The target, a carrier domain-containing protein from Saccharothrix (possibly just one domain of it): MGTTPSPAELAGLISRCTGVAVTDRQLADPTTTFSDLGIDSLGLMGVLAELKRSHGVHRDVEMNTEHTPRELLAVLGQEVAR

The starting antibody Fv: VH: QVQLKQSGAELVRPGASVKLSCKASGYTFTDYYMNWLKKRPGQGLEWIARISPENGKAYYNENFKDKATLTAEKSSSNVYMQLSSLTSEDSAVYFCARDIGDINKDDDFALDVWGTGTTVTVSS VL: DIVMTQSQKFMSTSGGDRVSITCKTSQNVENTLAWFQQKPGQSPKLLIYSASTRHTGVSDRFTGSGSGTEFIFTISYAQSEDLADYFCHQEYLGPLTFGAGTKLELK

Modelled complex:
């Protein structure tokens, strides 16, 4: 069983994996993509791999850089509730 | 005080393009998303797109990505929407609306200030 | 896309009664839900955002409640100026979507 990261925890993961600092506003924004934040495919793959390791996410999350961090948080929230 | 002034009604032929404008006043134009929305009689509102006036980046509803193009002009505090290849399905009232939250500061999301609407009529 | 369902297309009031309008969402939107009022020939007016926060200048007769997938908008005592369309709106996930609306009418 995994845990849903808080927005602050996700921001920390993004910073560690990509070097990009993000704000709570950016994480909640339904339209700002990972690409808009300067996160490339390799960086995003690193974030997803770390979420599997550190938060027990058991399913592969299918994301690319044209998705939003908001979408990632929503998917993670749904997985934990199951 | 915070106002969005929209351009006047348009009567256009099928196949043409039209460019609608939305002039903002009474606030810092570049700090807030601007949205465009479509309303046809008997139907709910449809979100077309939003734009960050600071950097000109626009985010589109997939259903409108081949129909609408948003631009922003900082010097005049205008946002524009061009609608292309018009058909009768494009006849509607179009609104611009500002997001309540400062892009850089607030995490609230709502459309707090609306323009008066621009009626587009595509005549056959 | 998140579908916003307002099952009541019409609601009736005799005036002075309590009116409640429901909005259901096809997936969890947490509290990211707004309510709007629109009268014929006018622009929409924001009444409630973040599910329950009244926008500045909005009468305390208007309240919002709910979270997740079910939301309720309530007028504590309906007045003639409240005859309008009311619709919900989500900004949780793109594309941003709206309910089809509920028209409040005289009985």
């Amino acid at each position: 069983m995994g845990t849903t990261p808080s927005p602050a925890e996700l921001a920390g993961l993004i910073s560690r994996c990509t070097g990009v600092a993000v704000t709570d506003r950016q994480l909640a924004d339904p339209t700002t993509t990972f690409s808009d934040l300067g996160i490339d495919s390799l960086g995003l793959m690193g974030v997803l791999a770390e979420l599997k390791r550190s938060h027990g996410v058991h399913r592969d999350v299918e994301m690319n850089t044209e998705h939003t961090p908001r979408e990632l948080l929503a998917v993670l929230g749904q997985e934990v509730a199951r | 005080q915070v106002q969005l002034k929209q351009s006047g009604a348009e009567l256009v032929r099928p196949g043409a393009s039209v460019k609608l404008s939305c002039k903002a006043s009474g606030y810092t134009f570049t700090d807030y998303y601007m949205n465009w929305l479509k309303k046809r009689p008997g139907q709910g509102l449809e979100w077309i797109a939003r734009i960050s006036p600071e950097n000109g980046k626009a985010y589109y509803n997939e259903n409108f990505k081949d129909k609408a193009t948003l631009t922003a002009e900082k010097s005049s505090s205008n946002v524009y929407m061009q609608l292309s290849s018009l058909t009768s399905e494009d006849s509607a009232v179009y609104f611009c609306a500002r997001d309540i939250g400062d892009i850089n500061k607030d995490d609230d999301f709502a459309l707090d200030v609306w323009g008066t609407g621009t009626t587009v009529t595509v005549s056959s | 896309d998140i579908v916003m369902t307002q099952s009541q297309k019409f609601m009736s009031t005799s005036g002075g009664d309590r009116v409640s309008i429901t909005c259901k969402t096809s997936q969890n939107v947490e509290n990211t839900l707004a309510w709007f009022q629109q009268k014929p020939g006018q622009s929409p007016k924001l009444l409630i955002y973040s599910a329950s926060t009244r926008h500045t200048g909005v009468s305390d007769r208007f309240t919002g409640s709910g979270s997740g997938t079910e939301f309720i908008f309530t007028i504590s005592y309906a007045q003639s100026e409240d005859l309008a369309d009311y619709f919900c709106h989500q900004e949780y996930l793109g594309p941003l979507t709206f309910g089809a609306g509920t028209k409040l009418e005289l009985k």

The site spans helices and loops of the target. VH covers Arg25, Ala28 through Thr32, and Asp36, while VL CDR3 rests against Pro30 and a helix bearing Arg70, Glu71 and Ala74. Numbering is sequential along each chain, and residues without a VH or VL label belong to the target. No binding is measured here: all structures and outcomes are computed.

Each mutant is built on the best design so far, the incumbent, and compared with it.

## Mutant 1: VH 101

Swapping VH glycine 101 to serine is predicted to help binding. Both residues only graze Arg25 from CDR3. VH Asp102 loses a backbone hydrogen bond to Arg25, and VH Arg50 now lies near that like charge, so the contacts do not explain the gain. Serine may steady the loop, since it allows fewer backbone shapes than glycine. The swap is kept.

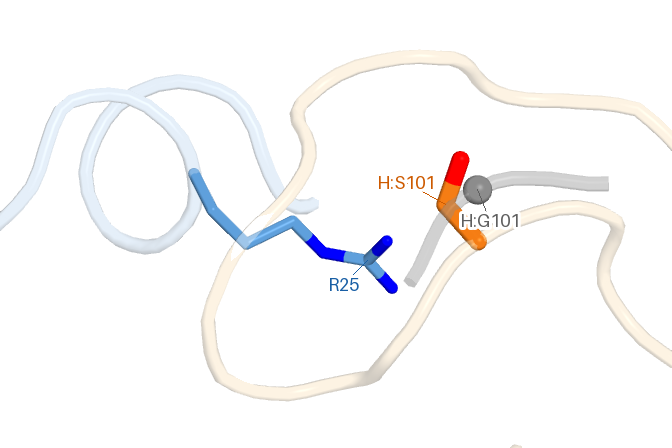
VH glycine 101 to serine beside Arg25, with the old side chain in gray, the new in orange and target residues in blue. Each close-up shows one of several predicted models, with close polar atoms joined by dashes; the discussion ignores those that don't recur across predictions.

## Mutant 2: VH 33 and 57

The expectation is that VH tyrosine 33 to leucine, with VH lysine 57 to asparagine, greatly weakens binding. No reliable pose emerges. In the incumbent, the CDR1 tyrosine brushes Arg25, Asp29, Thr31 and Thr32, and the CDR2 lysine forms a salt bridge with Asp36, which neutral asparagine cannot do. Either swap could be responsible, and both are dropped.

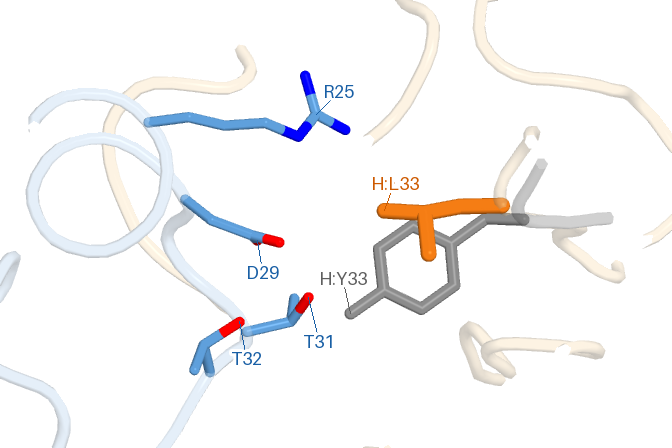
VH tyrosine 33 to leucine, with Arg25, Asp29, Thr31 and Thr32.

## Mutant 3: VH 105 and VL 91

Set VH lysine 105 to tyrosine and VL glutamate 91 to aspartate against the incumbent, and the predicted advantage goes heavily to the incumbent. The mutant has no dependable pose. The original CDR3 residues only skim Arg25 and Pro30, respectively, which hardly accounts for so large a loss.

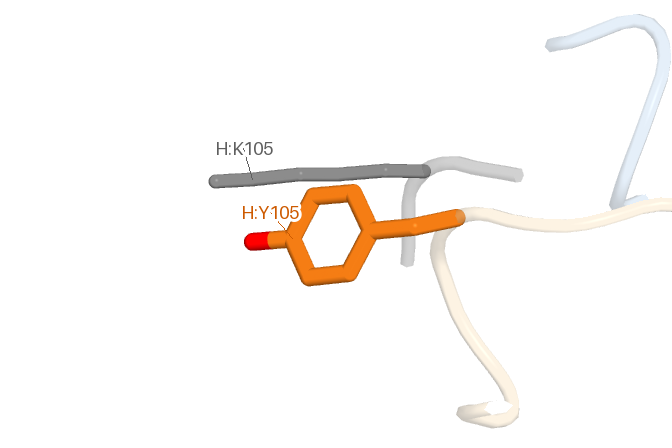
VH lysine 105 to tyrosine, with no target residue near enough to draw.

## Mutant 4: VH 33

The modeled complex suggests that VH tyrosine 33 to leucine, on its own, loosens binding. Leucine still brushes Arg25 and Asp29 but misses Thr31 and Thr32, and VH Tyr59 loses a hydrogen bond to Asp36. A flat ring probably fills this space better than a short branched chain. The loss is milder than in mutant 2, suggesting that removing VH Lys57 added to the damage there.

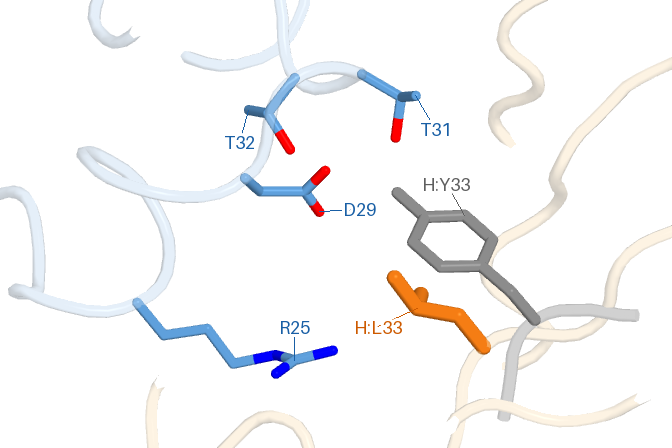
VH tyrosine 33 to leucine near Arg25, Asp29, Thr31 and Thr32.

## Mutant 5: VH 102 and 104

Once VH aspartate 102 to glutamate and VH asparagine 104 to aspartate are introduced, the Fv is predicted to be a much weaker binder. VH 102 still grazes Arg25, while VH 104 trades a faint touch on Thr23 for packing against Gln26. Across the interface, VL Tyr92 comes off Ala74. Extra length or charge may disturb this already acidic loop, but the two swaps cannot be separated.

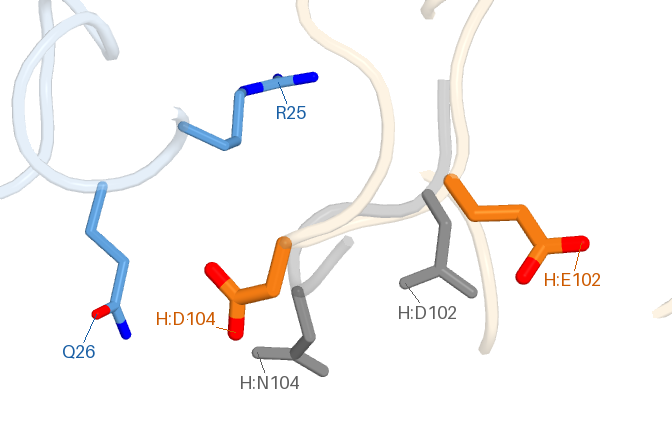
VH aspartate 102 to glutamate and asparagine 104 to aspartate, with Arg25 and Gln26.

## Mutant 6: VH 106 and 107

With VH aspartate 106 to glutamate and VH aspartate 107 to leucine, the computed hold on the target is about the same. VH 106 keeps its hydrogen bond to Arg25, as a bond made through the backbone can when the side chain changes. Leucine packs against Asp24 and Arg25, where aspartate merely brushed Arg25. The added contact brings no net gain, and the incumbent stays.

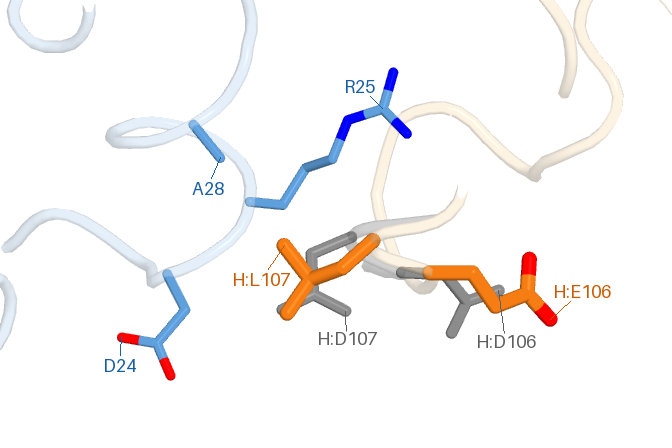
VH aspartate 106 to glutamate and aspartate 107 to leucine, with Asp24, Arg25 and Ala28.

## Mutant 7: VH 52 and 107

Pairing VH serine 52 to asparagine with VH aspartate 107 to leucine is predicted to help binding. Neither residue at VH 52, in CDR2, makes lasting contact with the target. Leucine again lies against Asp24 and Arg25, where it can cover their side-chain carbons without bringing a negative charge near Asp24. Since leucine also appeared in the previous tie, the credit belongs to the pair. Both swaps enter the incumbent.

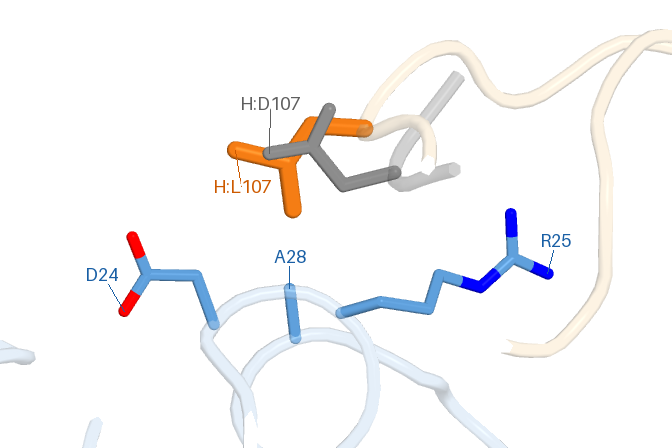
VH aspartate 107 to leucine beside Asp24, Arg25 and Ala28.

## Mutant 8: VH 105

The expectation is that VH lysine 105 to tyrosine leaves binding essentially unchanged. Either side chain just reaches Arg25, so this position seems to ask little. That points to VL Asp91, or the combination, as the trouble in mutant 3, although the incumbent has changed since then. The lysine stays.

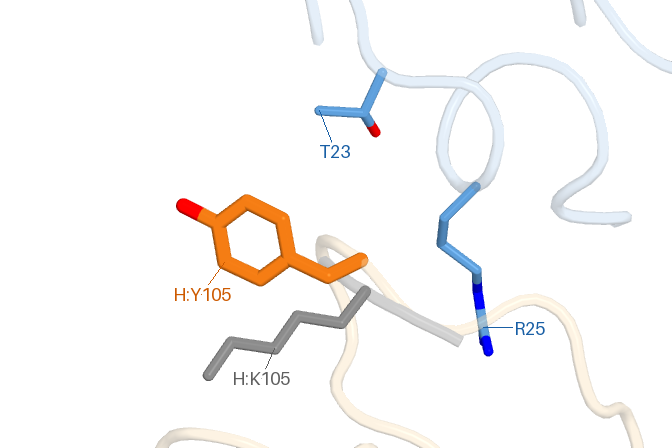
VH lysine 105 to tyrosine, with Thr23 and Arg25.

## Mutant 9: VH 33 and 107

VH tyrosine 33 to phenylalanine plus VH leucine 107 to glycine, set against the incumbent, gives a predicted tie. Phenylalanine lacks the hydroxyl that now hydrogen-bonds to Asp29 and Thr32, and glycine gives up the packing on Asp24 and Arg25. VH Asp106 exchanges its own backbone bond for bonds to the backbone of those two residues, though it nears the negative charge of Asp24. This rearrangement may offset the losses. Neither swap is kept.

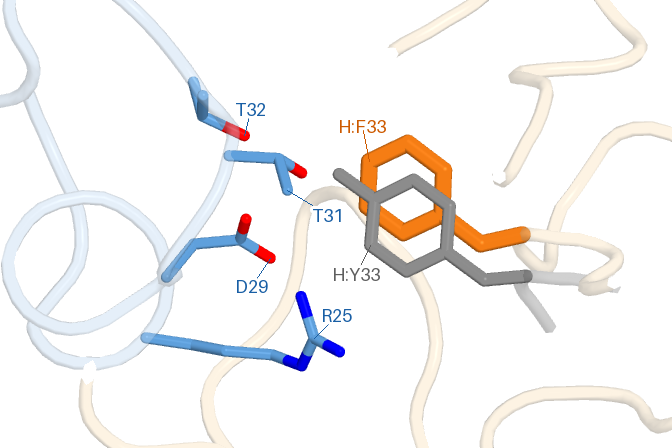
VH tyrosine 33 to phenylalanine, with Arg25, Asp29, Thr31 and Thr32.

## Mutant 10: VH 102 and VL 93

Modeling suggests that VH aspartate 102 to glutamate, with VL leucine 93 to lysine, sharply loosens binding. The complex has no trustworthy pose. The leucine had packed against Arg70, Glu71 and Ala74; lysine would put a positive charge beside Arg70, even if Glu71 offers a partner. VH 102 had only grazed Arg25, but glutamate there also featured in mutant 5, so both swaps remain suspect.

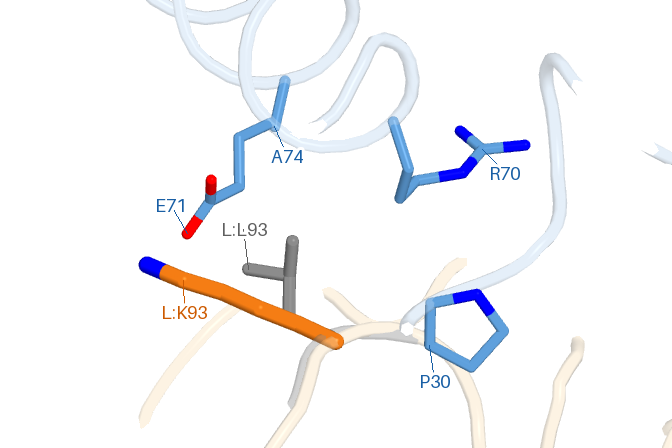
VL leucine 93 to lysine, with Pro30, Arg70, Glu71 and Ala74.

## Mutant 11: VH 107

Once VH leucine 107 to tyrosine is introduced, the Fv is expected to bind more weakly. The ring keeps the packing on Asp24 and Arg25 and extends it to Ala28, while VH Asp99 loses a salt bridge to Arg25. Tyrosine may be too bulky to sit here without shifting its neighbors. Leucine stays, despite touching less of the target.

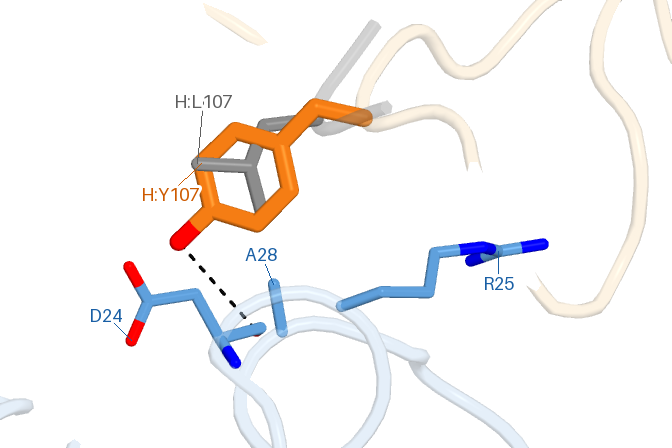
VH leucine 107 to tyrosine against Asp24, Arg25 and Ala28.

## Mutant 12: VH 112

With VH aspartate 112 to alanine, the predicted hold barely changes. This position at the base of CDR3 has no stable target contact in either form. The salt bridge from VH Asp99 to Arg25 disappears here too, so its loss alone is unlikely to explain mutant 11. The incumbent stands.

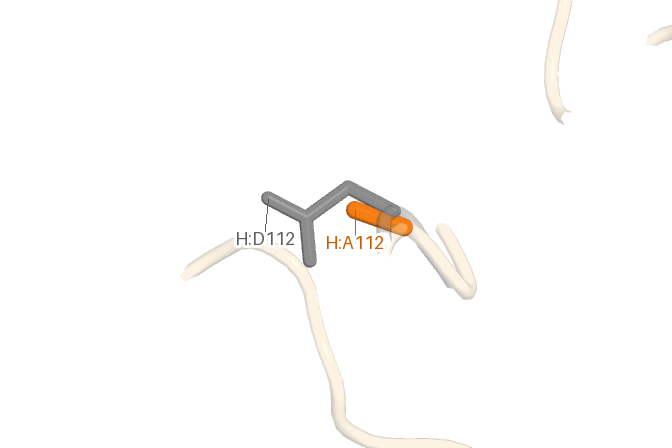
VH aspartate 112 to alanine, with no target residue close enough to show.

## Mutant 13: VL 91 and 94

Combining VL glutamate 91 to methionine with VL glycine 94 to alanine is predicted to help binding. Both CDR3 positions still touch Pro30 lightly, and alanine also reaches Thr31. VH Tyr59 gives up its packing and hydrogen bond at Asp36 and settles against Thr33. Uncharged methionine may suit the nonpolar proline ring better, and alanine may stiffen the loop, but neither is tested alone. Both are carried forward.

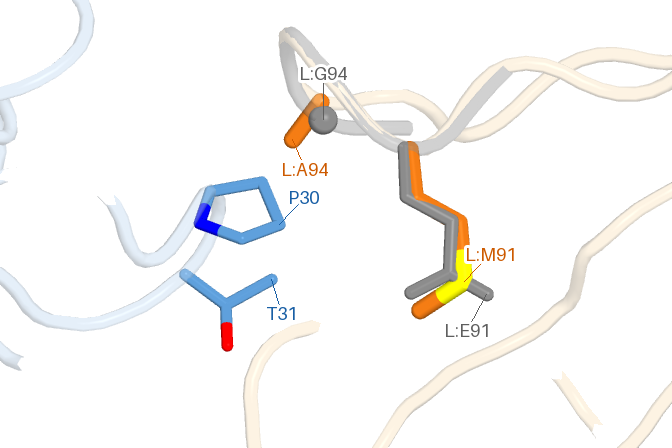
VL glutamate 91 to methionine and glycine 94 to alanine, with Pro30 and Thr31.

## Mutant 14: VH 99 and 107

The expectation is that VH aspartate 99 to tyrosine, with VH leucine 107 to arginine, weakens binding. Tyrosine trades a light touch on Arg25 for a hydrogen bond to Thr31. Arginine loses leucine's packing and only skims Arg25, while VH Arg50 switches its salt bridge from Asp29 to Asp36. Removing an acid and adding a base near positive Arg25 plausibly outweighs the new bonds. The pair is dropped.

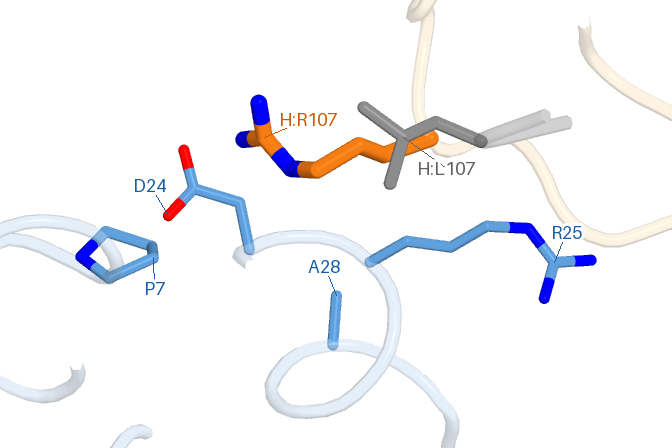
VH leucine 107 to arginine, with Pro7, Asp24, Arg25 and Ala28.

## Mutant 15: VH 33 and 109

Between the incumbent and a mutant carrying VH tyrosine 33 to phenylalanine and VH phenylalanine 109 to valine, predicted binding favors the incumbent. VH 33 loses its hydrogen bond to Thr32 but packs on Asp29. At VH 109, the ring had spanned Arg25, Ala28, Asp29 and Pro30, whereas valine holds on to none of them. That emptied space is the likelier cause.

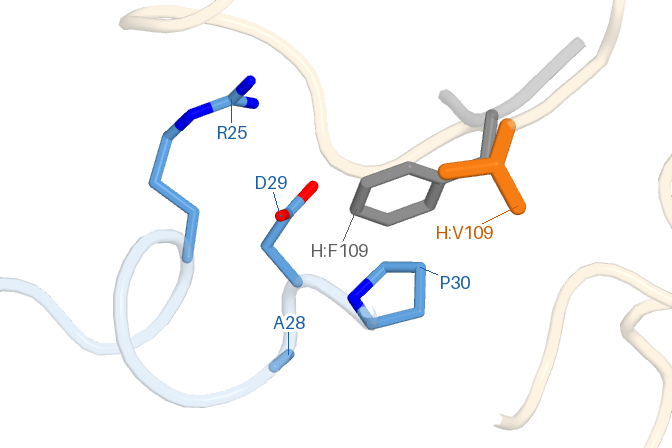
VH phenylalanine 109 to valine, with Arg25, Ala28, Asp29 and Pro30.

## Mutant 16: VH 103 and VL 96

The modeled complex suggests that VH isoleucine 103 to glutamate, with VL leucine 96 to valine, makes little difference to binding. VH 103 loses a backbone hydrogen bond to Arg25, and the shorter valine no longer packs on Pro30. Hydrogen bonds from VH Tyr33 to Thr32 and VL Gln27 to Gln78 also vanish. The contacts leave the tie unexplained, and the incumbent stays.

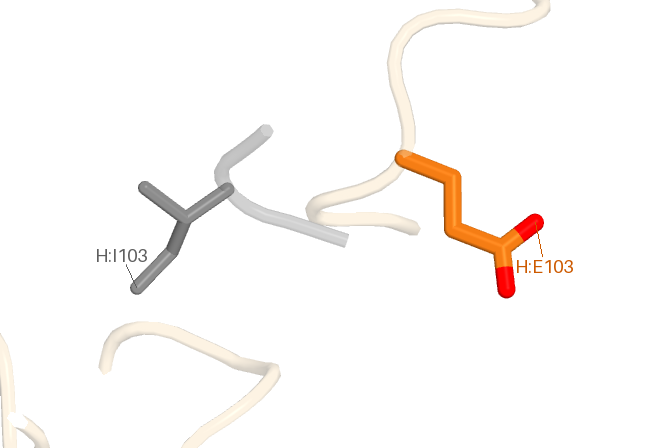
VH isoleucine 103 to glutamate, with the old binder overlaid on the new pose and no target residue in drawing range.

## Mutant 17: VL 92 and 96

Once VL tyrosine 92 to arginine and VL leucine 96 to threonine are introduced, the Fv is computed to be a far weaker binder. Tyrosine had packed against Arg70 and hydrogen-bonded to it; arginine instead confronts it with a like charge. Threonine loses the packing on Pro30. Since mutant 16 tolerated that loss, repulsion at Arg70 is the stronger suspect, though polar threonine may contribute.

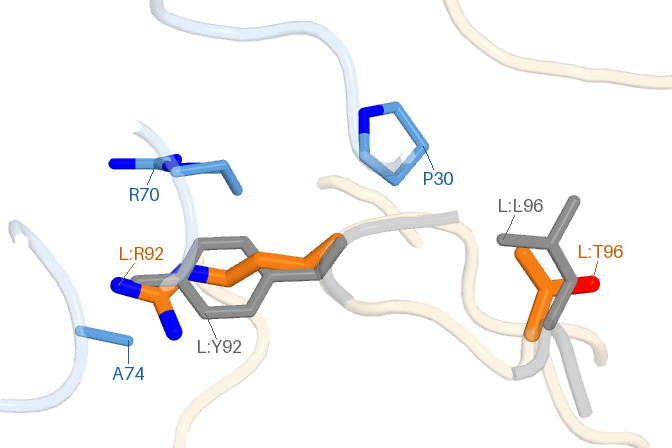
VL tyrosine 92 to arginine and leucine 96 to threonine, with Pro30, Arg70 and Ala74.

## Mutant 18: VH 33

With VH tyrosine 33 to phenylalanine, the modeled hold is essentially unchanged. The ring packs on Asp29, while the hydrogen bond to Thr32 goes, as does the backbone bond from VH Ile103 to Arg25. Given the loss with leucine, the ring appears to matter more than its hydroxyl. This also points to VH Val109 as the cause in mutant 15. The tyrosine stays.

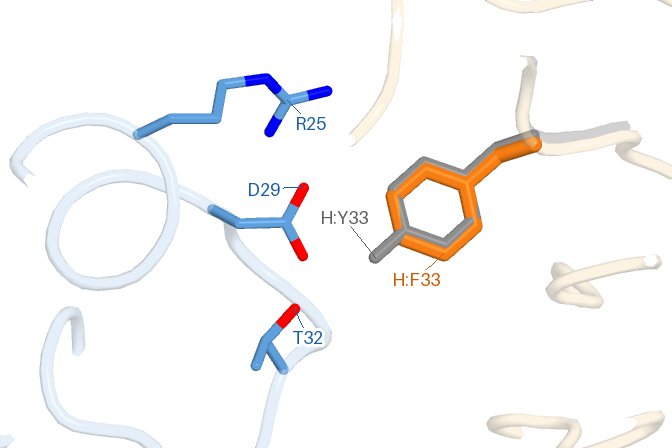
VH tyrosine 33 to phenylalanine beside Arg25, Asp29 and Thr32.

## What this target wants

The best design overall is mutant 13, which carries VH Ser101, Asn52 and Leu107 and VL Met91 and Ala94. It is predicted to bind far better than the starting Fv, with a confidently modeled interface.

Its sequence: VH: QVQLKQSGAELVRPGASVKLSCKASGYTFTDYYMNWLKKRPGQGLEWIARINPENGKAYYNENFKDKATLTAEKSSSNVYMQLSSLTSEDSAVYFCARDISDINKDLDFALDVWGTGTTVTVSS VL: DIVMTQSQKFMSTSGGDRVSITCKTSQNVENTLAWFQQKPGQSPKLLIYSASTRHTGVSDRFTGSGSGTEFIFTISYAQSEDLADYFCHQMYLAPLTFGAGTKLELK

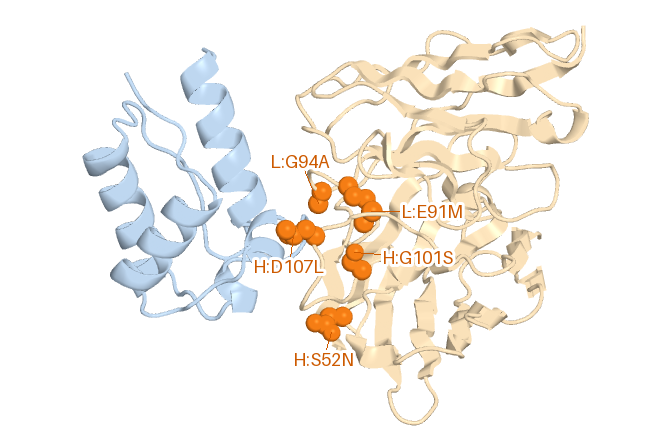
The whole final complex, with the target in pale blue, the binder in pale orange and side chains that differ from the start as orange spheres.

The predictions favor aromatic rings over the stretch from Arg25 to Thr32: phenylalanine at VH 109, and tyrosine or phenylalanine at VH 33. Basic VH Arg50 and Lys57 pair with Asp29 and Asp36, while VH Trp47 and Tyr59 pack on Thr31, though none of these four is tested alone. Around Arg25, the favored loop has serine at VH 101, backbone hydrogen bonds from VH 103 and 106, and leucine rather than tyrosine at VH 107.

On the VL side, the predictions favor uncharged residues: Tyr92 and Leu93 against the Arg70 helix, and Met91 with Ala94 beside Pro30. They argue against shrinking the key rings to leucine or valine. With less certainty, because these swaps come in pairs, they also argue against new positive charges facing Arg25 or Arg70, removal of VH Lys57, glutamate at VH 102 and aspartate at VL 91.